# Side-chain replacements in an antibody Fv designed against a DUF5329 protein

The target is a DUF5329 domain-containing protein from Pseudomonadota.

Target sequence: MKRLALVVLWFAASALAGPAPPPVVAREVAQLFTALEQSGCDFQRNGSWHTAAEASAHLRRKYDYLLKKGLVTSSERFIQLAASRSSLSGQPYHVRCGDAAPVESSTWFGRRLVEIRARAGALAH

Starting Fv, with each chain numbered sequentially: VH: QVQLVQSGAEVKKPGASVKVSCKASGYTFTSYLMHWVRQAPGQGLEWMGRIEPDDGDTKYAPRLQDRVTMTRDTSTSTVYMELSSLRSEDTAVYYCARDEFYGEPTEFYWGQGTTVTVSS VL: DVVMTQSPLSLPVTLGQPASISCKSSQSLLFGDSNDSLNWFQQRPGQSPRRLIYEASNRDSGVPDRFSGSGSGTDFTLKISRVEAEDVGVYYCMQDLDPHYTFGQGTRLEIK

Folding the sequences together gives this model.
């Protein structure tokens, strides 16, 4: 009998040598990225619209920077520092989903965070 | 234009304290980390610590953490570094330096330096 | 603490010739999905330092393209393709992995 070797594909873990955020914050931020990547929405940055995938790549670079500096103390702080506005222009980021009117990115992420926390509370019960 | 203007030179006796100021202009003060770096005569650069001006959070080099205090005043866009229990080996030029914006590469700016001399 | 070791500590160079400075860290500077947390600074005589390179290989704004950074993990190099008179000074590598920054000892670049 030939045994099939189960190949476990490991996601390449980022080398994290800096301080980790609180476990709850790390989980909520990961779920915010999942919500963004699965949204099918477009994101406006500095006057241009980007796909959810492009926006995710941009915000992941900002997230990594904030982690190195020990600045991700809450999910709200992540949204404030990374996902709300351009530092260069001072302009808020926007989100457009389908035919709906655009909303500010901080509002969009804030709503996703409420949904994430509601689901986490439901599973604890 | 970005400017970091530091307070003037200081001469201190061993055991005293010194407080150096760094006034920022030309950018949003609360959006950038501020570092302090010193350089003893003929020596390399030594990082002392940093402050987040938005909430006043600090991190210090372990060697100095018992003697260094960093504060800021957002109404005057000024950071302060205080070093206590001065020794002759604390004689150095002290620099403030603004980090880049959070995850968006921008220039690293340095103050002009403040010479602190500790003499017996 | 992450120890940063530069070589050489003194680098005499003929004008117009290339220069190369090595920096080694006591541990990997790779962080997240980003490039290595390694920076290069230049300090000209009598001046404050200036950043040349961030994330191992990215030139800061206004830095001439004759400066380049390379390397990954623990071994890094700053190269100057053709040394000019204005390049005289001391060069420092610095790691910014986690907020406790450390600098190399410095490399003094001089014109022969």
């Amino acid at each position: 009998m030939k045994r099939l070797a189960l190949v476990v594909l490991w996601f390449a873990a980022s080398a994290l040598a800096g301080p980790a955020p609180p476990p709850v914050v790390a989980r909520e931020v990961a779920q915010l990225f999942t919500a963004l990547e699965q949204s099918g929405c477009d994101f406006q940055r500095n006057g241009s619209w980007h796909t959810a995938a492009e926006a995710s790549a941009h915000l992941r670079r900002k997230y990594d920077y904030l982690l190195k500096k020990g600045l991700v103390t809450s999910s709200e702080r992540f949204i404030q520092l990374a996902a709300s506005r351009s530092s260069l222009s001072g302009q808020p980021y926007h989100v457009r989903c389908g035919d709906a009117a655009p909303v500010e990115s901080s509002t969009w992420f804030g709503r996703r965070l409420v949904e994430i926390r509601a689901r986490a509370g439901a599973l604890a019960h | 234009q970005v400017q970091l203007v530091q307070s003037g030179a200081e001469v201190k006796k061993p055991g005293a304290s010194v407080k150096v100021s760094c006034k920022a202009s030309g950018y949003t003060f609360t959006s950038y980390l501020m570092h302090w770096v010193r350089q003893a005569p003929g020596q390399g650069l030594e990082w002392m610590g940093r402050i987040e001006p938005d909430d006043g959070d600090t991190k210090y080099a372990p060697r100095l953490q018992d003697r260094v205090t960093m504060t800021r005043d957002t109404s005057t866009s000024t950071v302060y570094m205080e070093l206590s229990s001065l020794r002759s080996e604390d004689t150095a030029v002290y620099y403030c330096a603004r980090d880049e914006f959070y995850g968006e590469p921008t220039e690293f700016y340095w103050g002009q330096g403040t010479t602190v001399t500790v003499s017996s | 603490d992450v120890v940063m070791t530069q070589s050489p500590l003194s680098l005499p160079v003929t004008l117009g010739q290339p220069a190369s400075i090595s920096c080694k860290s006591s541990q990997s500077l790779l962080f997240g999905d980003s490039n290595d947390s390694l920076n290069w600074f230049q300090q000209r005589p009598g001046q404050s330092p200036r950043r040349l390179i961030y994330e191992a290989s990215n030139r800061d704004s206004g830095v001439p393209d004759r400066f380049s950074g390379s390397g990954s993990g623990t071994d890094f190099t700053l190269k100057i393709s053709r040394v000019e008179a204005e390049d005289v000074g001391v060069y420092y590598c610095m790691q910014d992995l986690d907020p406790h920054y450390t600098f190399g000892q410095g490399t003094r670049l001089e014109i022969k």

All structures and effects on binding described here come from computational prediction, and none has been measured in a laboratory.

(1) With glutamate in place of light-chain Asp96, predicted affinity stays about level with that of the reference, meaning the best design so far, here the starting Fv. Both acids form a salt bridge from CDR-L3 to target Lys69, so the site appears to tolerate the extra methylene group without profiting from it. Aspartate is kept.

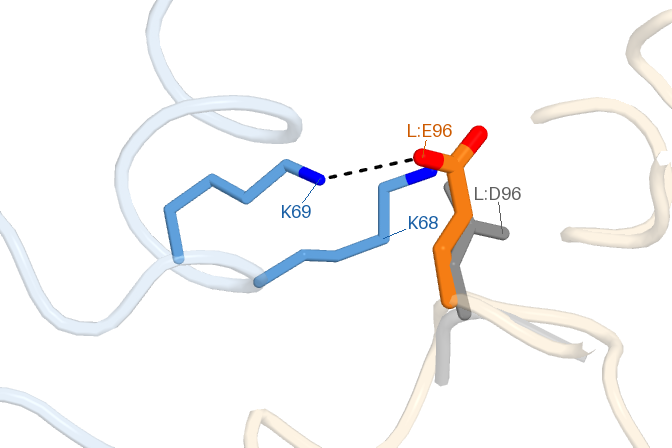
Glutamate in place of light-chain Asp96 near target Lys68 and Lys69, with the old side chain gray, the new one orange and target residues blue. Throughout, dashed lines are the polar contacts of just the one model drawn; the text goes by what most predictions agree on, which may be fewer bonds.

(2) Phenylalanine in place of heavy-chain Glu52, with aspartate in place of light-chain Leu97, moves predicted binding up. In CDR-H2, the glutamate lies against target Leu71 and pairs with target Arg77; the phenylalanine gives up that salt bridge but covers both Leu71 and Leu81, a nonpolar target patch that plausibly suits a ring. In CDR-L3, the leucine grazes target Ala17, whereas the aspartate has no lasting partner. This comparison cannot separate the two replacements, and both enter the new reference.

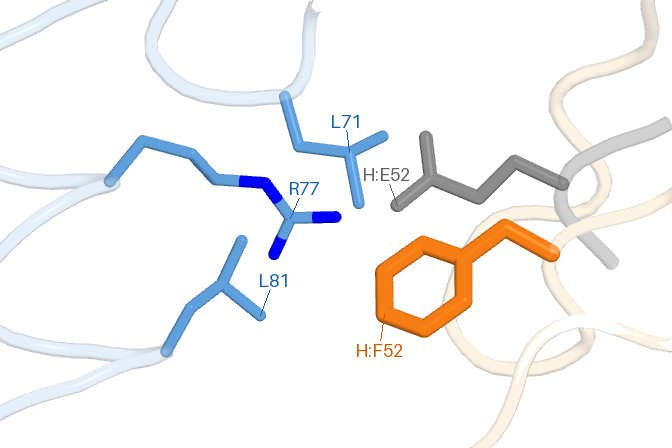
Phenylalanine in place of heavy-chain Glu52, with target Leu71, Arg77 and Leu81.

(3) The expected effect of glutamine in place of light-chain Ser37 is that binding becomes neither stronger nor weaker. The CDR-L1 serine hydrogen-bonds to target Lys68, which the longer glutamine only brushes, suggesting that this bond contributes little. The reference is unchanged.

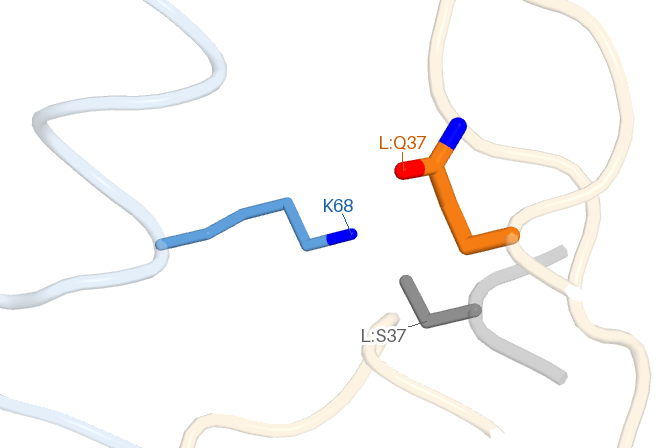
Glutamine in place of light-chain Ser37, with target Lys68.

(4) With glutamine in place of heavy-chain Leu33 and tryptophan in place of heavy-chain Phe52, predicted affinity is greatly diminished. In the reference, the CDR-H1 leucine rests against target Lys69 and the phenylalanine against target Leu71 and Leu81. The mutant cannot be placed reliably on the target, so its contacts are unknown. Added polarity at one site or added bulk at the other could spoil the packing, and neither replacement is kept.

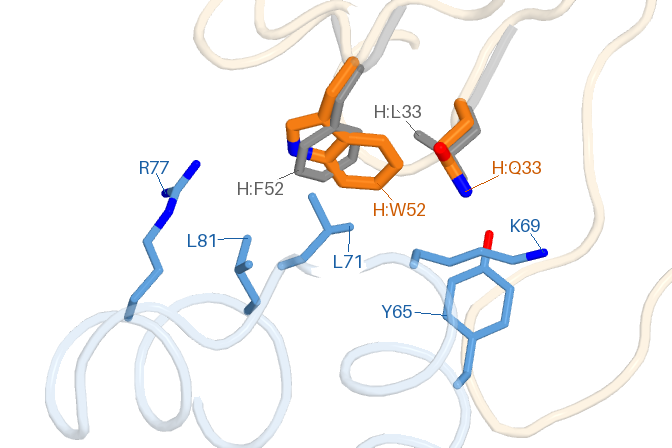
Glutamine in place of heavy-chain Leu33 and tryptophan in place of heavy-chain Phe52, overlaid on the reference pose with target Tyr65, Lys69, Leu71, Arg77 and Leu81.

(5) Alanine in place of heavy-chain Asp99, with aspartate in place of light-chain Phe31, moves computed binding down. Alanine cannot maintain the salt bridge from CDR-H3 to target Lys69, and aspartate lacks the ring that CDR-L1 lays against target Lys68. Either loss might be responsible, but the mutant's binding geometry is too uncertain to tell. The reference stands.

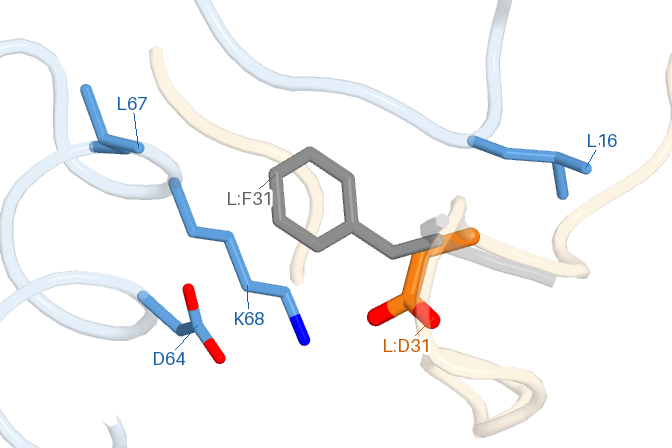
Aspartate in place of light-chain Phe31, with target Leu16, Asp64, Leu67 and Lys68.

(6) The predicted effect of tryptophan in place of heavy-chain Leu33 and valine in place of heavy-chain Tyr102 is much weaker binding. The leucine contacts target Lys69, while the CDR-H3 tyrosine lies along Lys62 and Tyr65 of the same target helix. No dependable arrangement emerges for the mutant. Tryptophan may be too large for its site, or valine too short to reach the helix, and both are discarded.

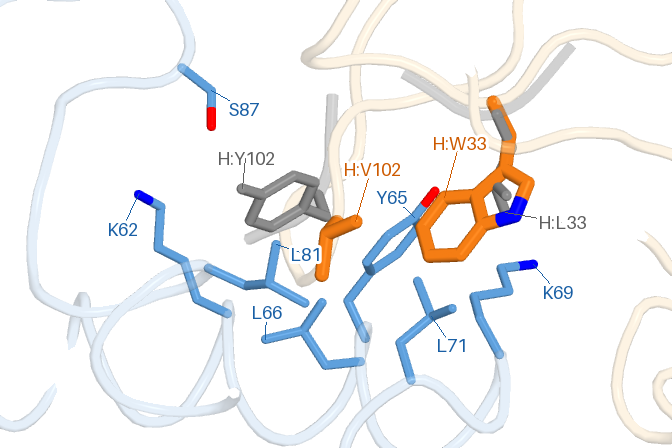
Tryptophan in place of heavy-chain Leu33 and valine in place of heavy-chain Tyr102, overlaid on the reference pose with target residues including Lys62, Tyr65 and Lys69.

(7) With leucine in place of heavy-chain Arg50 and asparagine in place of heavy-chain Asp55, modelled affinity falls sharply. These replacements strip CDR-H2 of the groups that hydrogen-bond to the backbone of target Lys69 and form a salt bridge with target Arg77, respectively. The mutant's position on the target is unresolved, but at least one of the original residues appears important. Both stay in the reference.

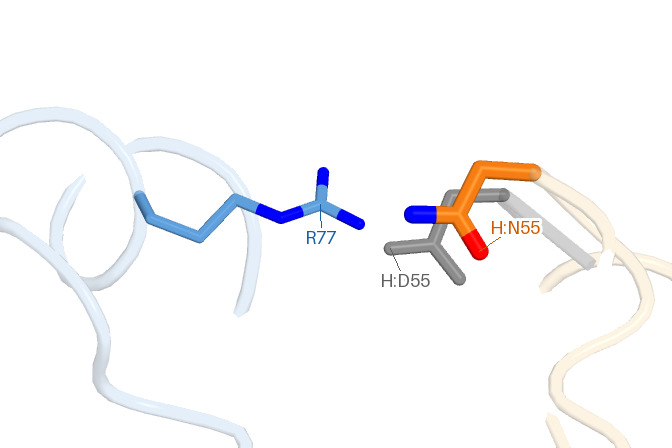
Asparagine in place of heavy-chain Asp55, overlaid on the reference pose with target Arg77.

(8) Aspartate in place of heavy-chain Leu33, with leucine in place of heavy-chain Gly103, sends predicted binding far down. The original leucine offers target Lys69 a nonpolar surface, and the CDR-H3 glycine passes lightly over target His58, Arg61 and Lys62. An acid may be a poor substitute for that packing even beside a lysine, and a side chain on the glycine may crowd the helix. Without a trustworthy model of the complex, both ideas remain conjecture. The mutant is set aside.

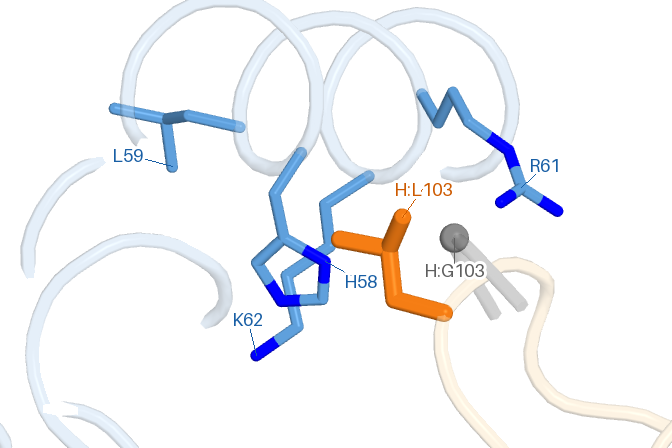
Leucine in place of heavy-chain Gly103, overlaid on the reference pose with target His58, Leu59, Arg61 and Lys62.

(9) The expected effect of tryptophan in place of heavy-chain Phe52, now on its own, is much weaker binding. Phenylalanine fits against target Leu71 and Leu81, whereas the mutant finds no well-defined placement, perhaps because the larger indole does not fit there. This replacement could by itself account for the loss in mutant 4, leaving the effect of that mutant's glutamine unknown. Phenylalanine is retained.

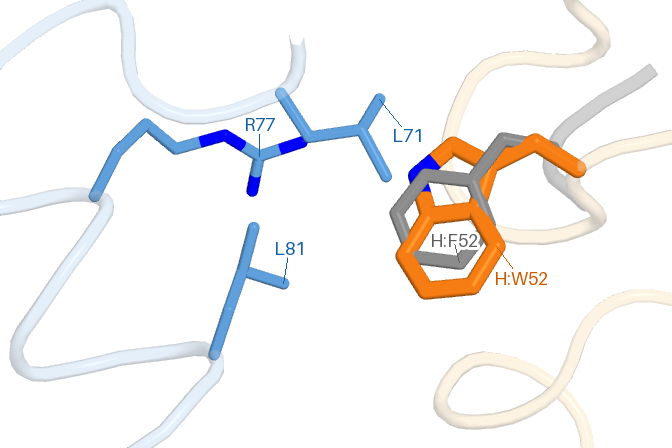
Tryptophan in place of heavy-chain Phe52, with target Leu71, Arg77 and Leu81.

(10) With glutamate in place of light-chain Tyr101, predicted affinity is greatly improved. A hydrogen bond from CDR-L3 to target Lys69 becomes a salt bridge, joining those from light-chain Asp96 and heavy-chain Asp99. Heavy-chain Leu33, Asp55 and Glu100 also gain packing against target Leu71, Arg77 and Tyr65, respectively. The added charge pairing may therefore seat the whole Fv more closely. This mutant becomes the reference.

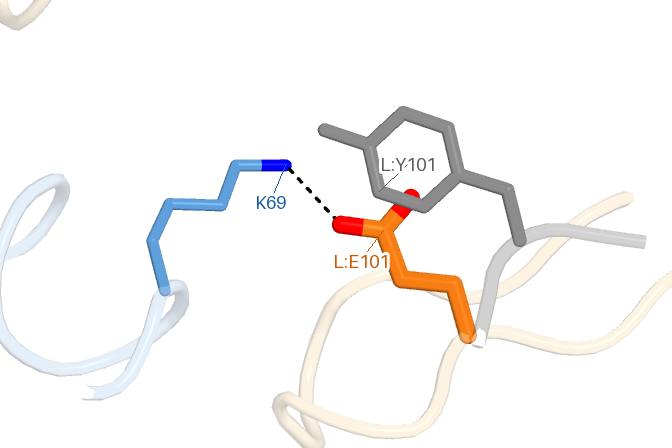
Glutamate in place of light-chain Tyr101, with target Lys69.

(11) Arginine in place of heavy-chain Gly103, with proline in place of light-chain Asp96, brings modelled binding down. The glycine skims target Arg61, Lys62 and Tyr65; the arginine skims only Arg61, a like charge. The proline exchanges a salt bridge to target Lys69 for a backbone hydrogen bond. Nearby, light-chain Asp98 gains contacts, but heavy-chain Tyr102 leaves target Leu66 and Leu81 for Arg61. Poorer charge matching at either site is a plausible cause, and the reference is kept.

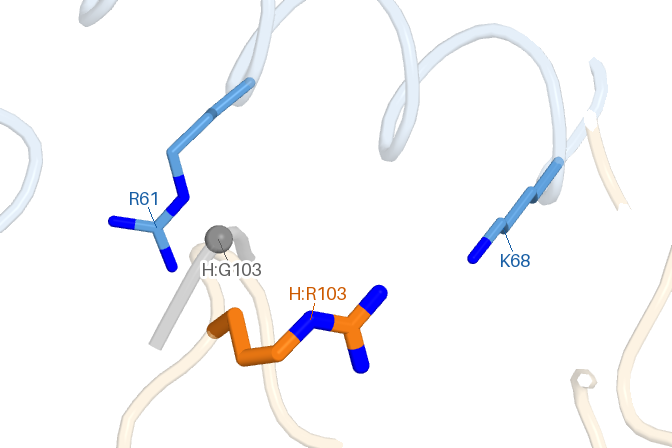
Arginine in place of heavy-chain Gly103, with the reference binder overlaid on the new pose, and target Arg61 and Lys68.

(12) The computed effect of leucine in place of light-chain Asp97 and tyrosine in place of light-chain Glu101 is that binding stays about the same. The salt bridge to target Lys69 reverts to a hydrogen bond, and the leucine, like the aspartate, makes only glancing contact with target Pro19 and Lys68. Given mutant 10, the leucine seems to offset the loss of the glutamate, although the contacts do not show how. This mutant differs from the starting Fv only by heavy-chain Phe52, which points to that residue as the source of the gain in mutant 2. The reference keeps both acids.

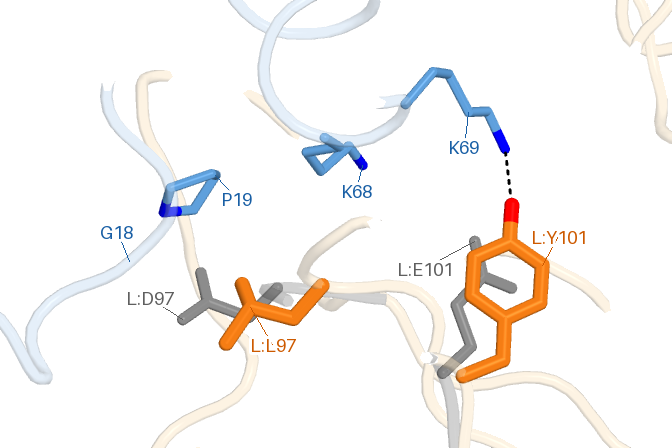
Leucine in place of light-chain Asp97 and tyrosine in place of light-chain Glu101, with target Gly18, Pro19, Lys68 and Lys69.

(13) With threonine in place of heavy-chain Ser31 and glycine in place of heavy-chain Leu33, predicted affinity is much diminished. The threonine just reaches target Ser87, where the serine has no stable contact. The glycine loses all of the leucine's packing against target Tyr65, Lys69 and Leu71. The resulting gap is the likelier cause, though it is not tested alone. Neither replacement is carried forward.

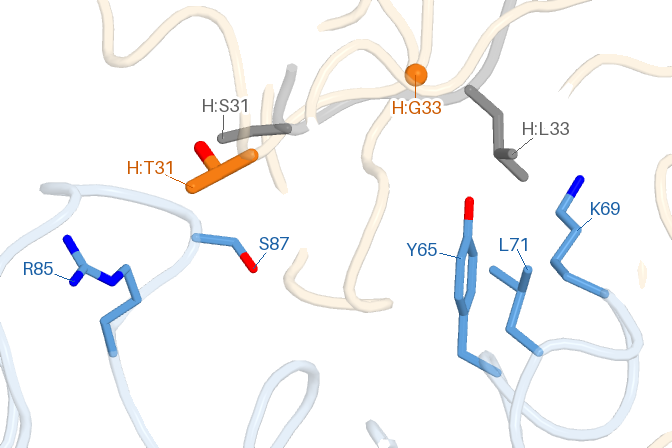
Threonine in place of heavy-chain Ser31 and glycine in place of heavy-chain Leu33, with target Tyr65, Lys69, Leu71, Arg85 and Ser87.

(14) Isoleucine in place of both heavy-chain Thr28 and light-chain Pro99 moves predicted binding up. In CDR-H1, isoleucine settles against target Ser89, whereas threonine has no consistent partner. In CDR-L3, isoleucine keeps the proline's contacts with target Pro19 and Lys69 but not Gly70, and light-chain Phe31 gains contact with target Gly18. More nonpolar surface against the target's loops may explain the gain. The two replacements pass together into the reference.

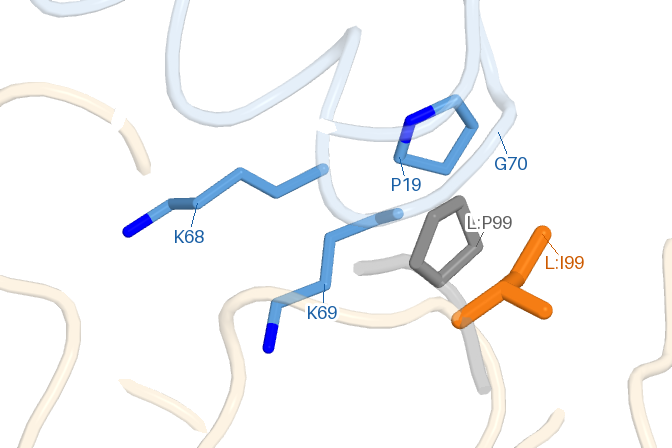
Isoleucine in place of light-chain Pro99, with target Pro19, Lys68, Lys69 and Gly70.

(15) The expected effect of glutamine in place of light-chain Asp98 and tyrosine in place of light-chain Glu101 is weaker binding. The aspartate lightly touches target Lys68, while the glutamine brushes target Ala17 and Gly18. The tyrosine hydrogen-bonds to the backbone of target Lys68 instead of pairing with Lys69, and heavy-chain Leu33 and Asp99 lose their packing against target Tyr65. Removing two acids near these lysines probably weakens electrostatic attraction, though the share of each is unknown. The reference is unchanged.

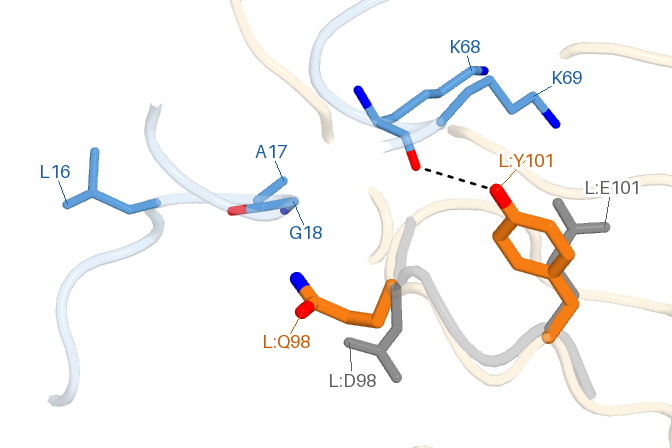
Glutamine in place of light-chain Asp98 and tyrosine in place of light-chain Glu101, with target Leu16, Ala17, Gly18, Lys68 and Lys69.

The best design overall is mutant 14, which has a confidently modelled interface and is predicted to bind far better than the starting Fv. It carries heavy-chain Ile28 and Phe52 and light-chain Asp97, Ile99 and Glu101.

Final sequence: VH: QVQLVQSGAEVKKPGASVKVSCKASGYIFTSYLMHWVRQAPGQGLEWMGRIFPDDGDTKYAPRLQDRVTMTRDTSTSTVYMELSSLRSEDTAVYYCARDEFYGEPTEFYWGQGTTVTVSS VL: DVVMTQSPLSLPVTLGQPASISCKSSQSLLFGDSNDSLNWFQQRPGQSPRRLIYEASNRDSGVPDRFSGSGSGTDFTLKISRVEAEDVGVYYCMQDDDIHETFGQGTRLEIK

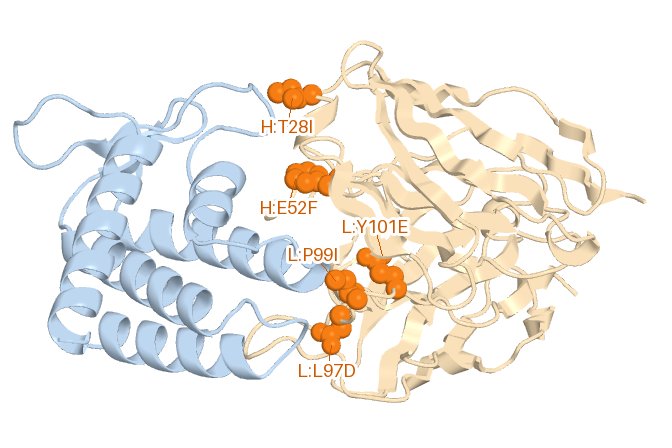
The final complex, with the target pale blue, the binder pale orange and side chains that differ from the start as orange spheres.

The predictions favor a binder that meets this target's basic residues with acids. Target Lys69 is central, pairing with heavy-chain Asp99 and light-chain Asp96 and Glu101. Glutamate serves equally at light-chain position 96, and tyrosine at 101 keeps pace when accompanied by leucine at 97. Heavy-chain Arg50 holds the backbone of the same lysine, while heavy-chain Asp54 and Asp55 pair with target Arg77 and light-chain Glu55 with target Arg61.

Among these charges, the predictions favor nonpolar side chains of the right size: heavy-chain Phe52 on target Leu71 and Leu81, heavy-chain Leu33 and Tyr102 and light-chain Phe31 along the helix bearing target Lys69, and the pair of isoleucines against the flanking loops. They most clearly disfavor tryptophan at heavy-chain position 52. On the evidence of paired replacements only, they also disfavor exchanging heavy-chain Leu33, enlarging heavy-chain Gly103, removing the aromatic rings along the helix, and giving up heavy-chain Arg50, Asp55 or Asp99 or light-chain Asp96 for uncharged residues.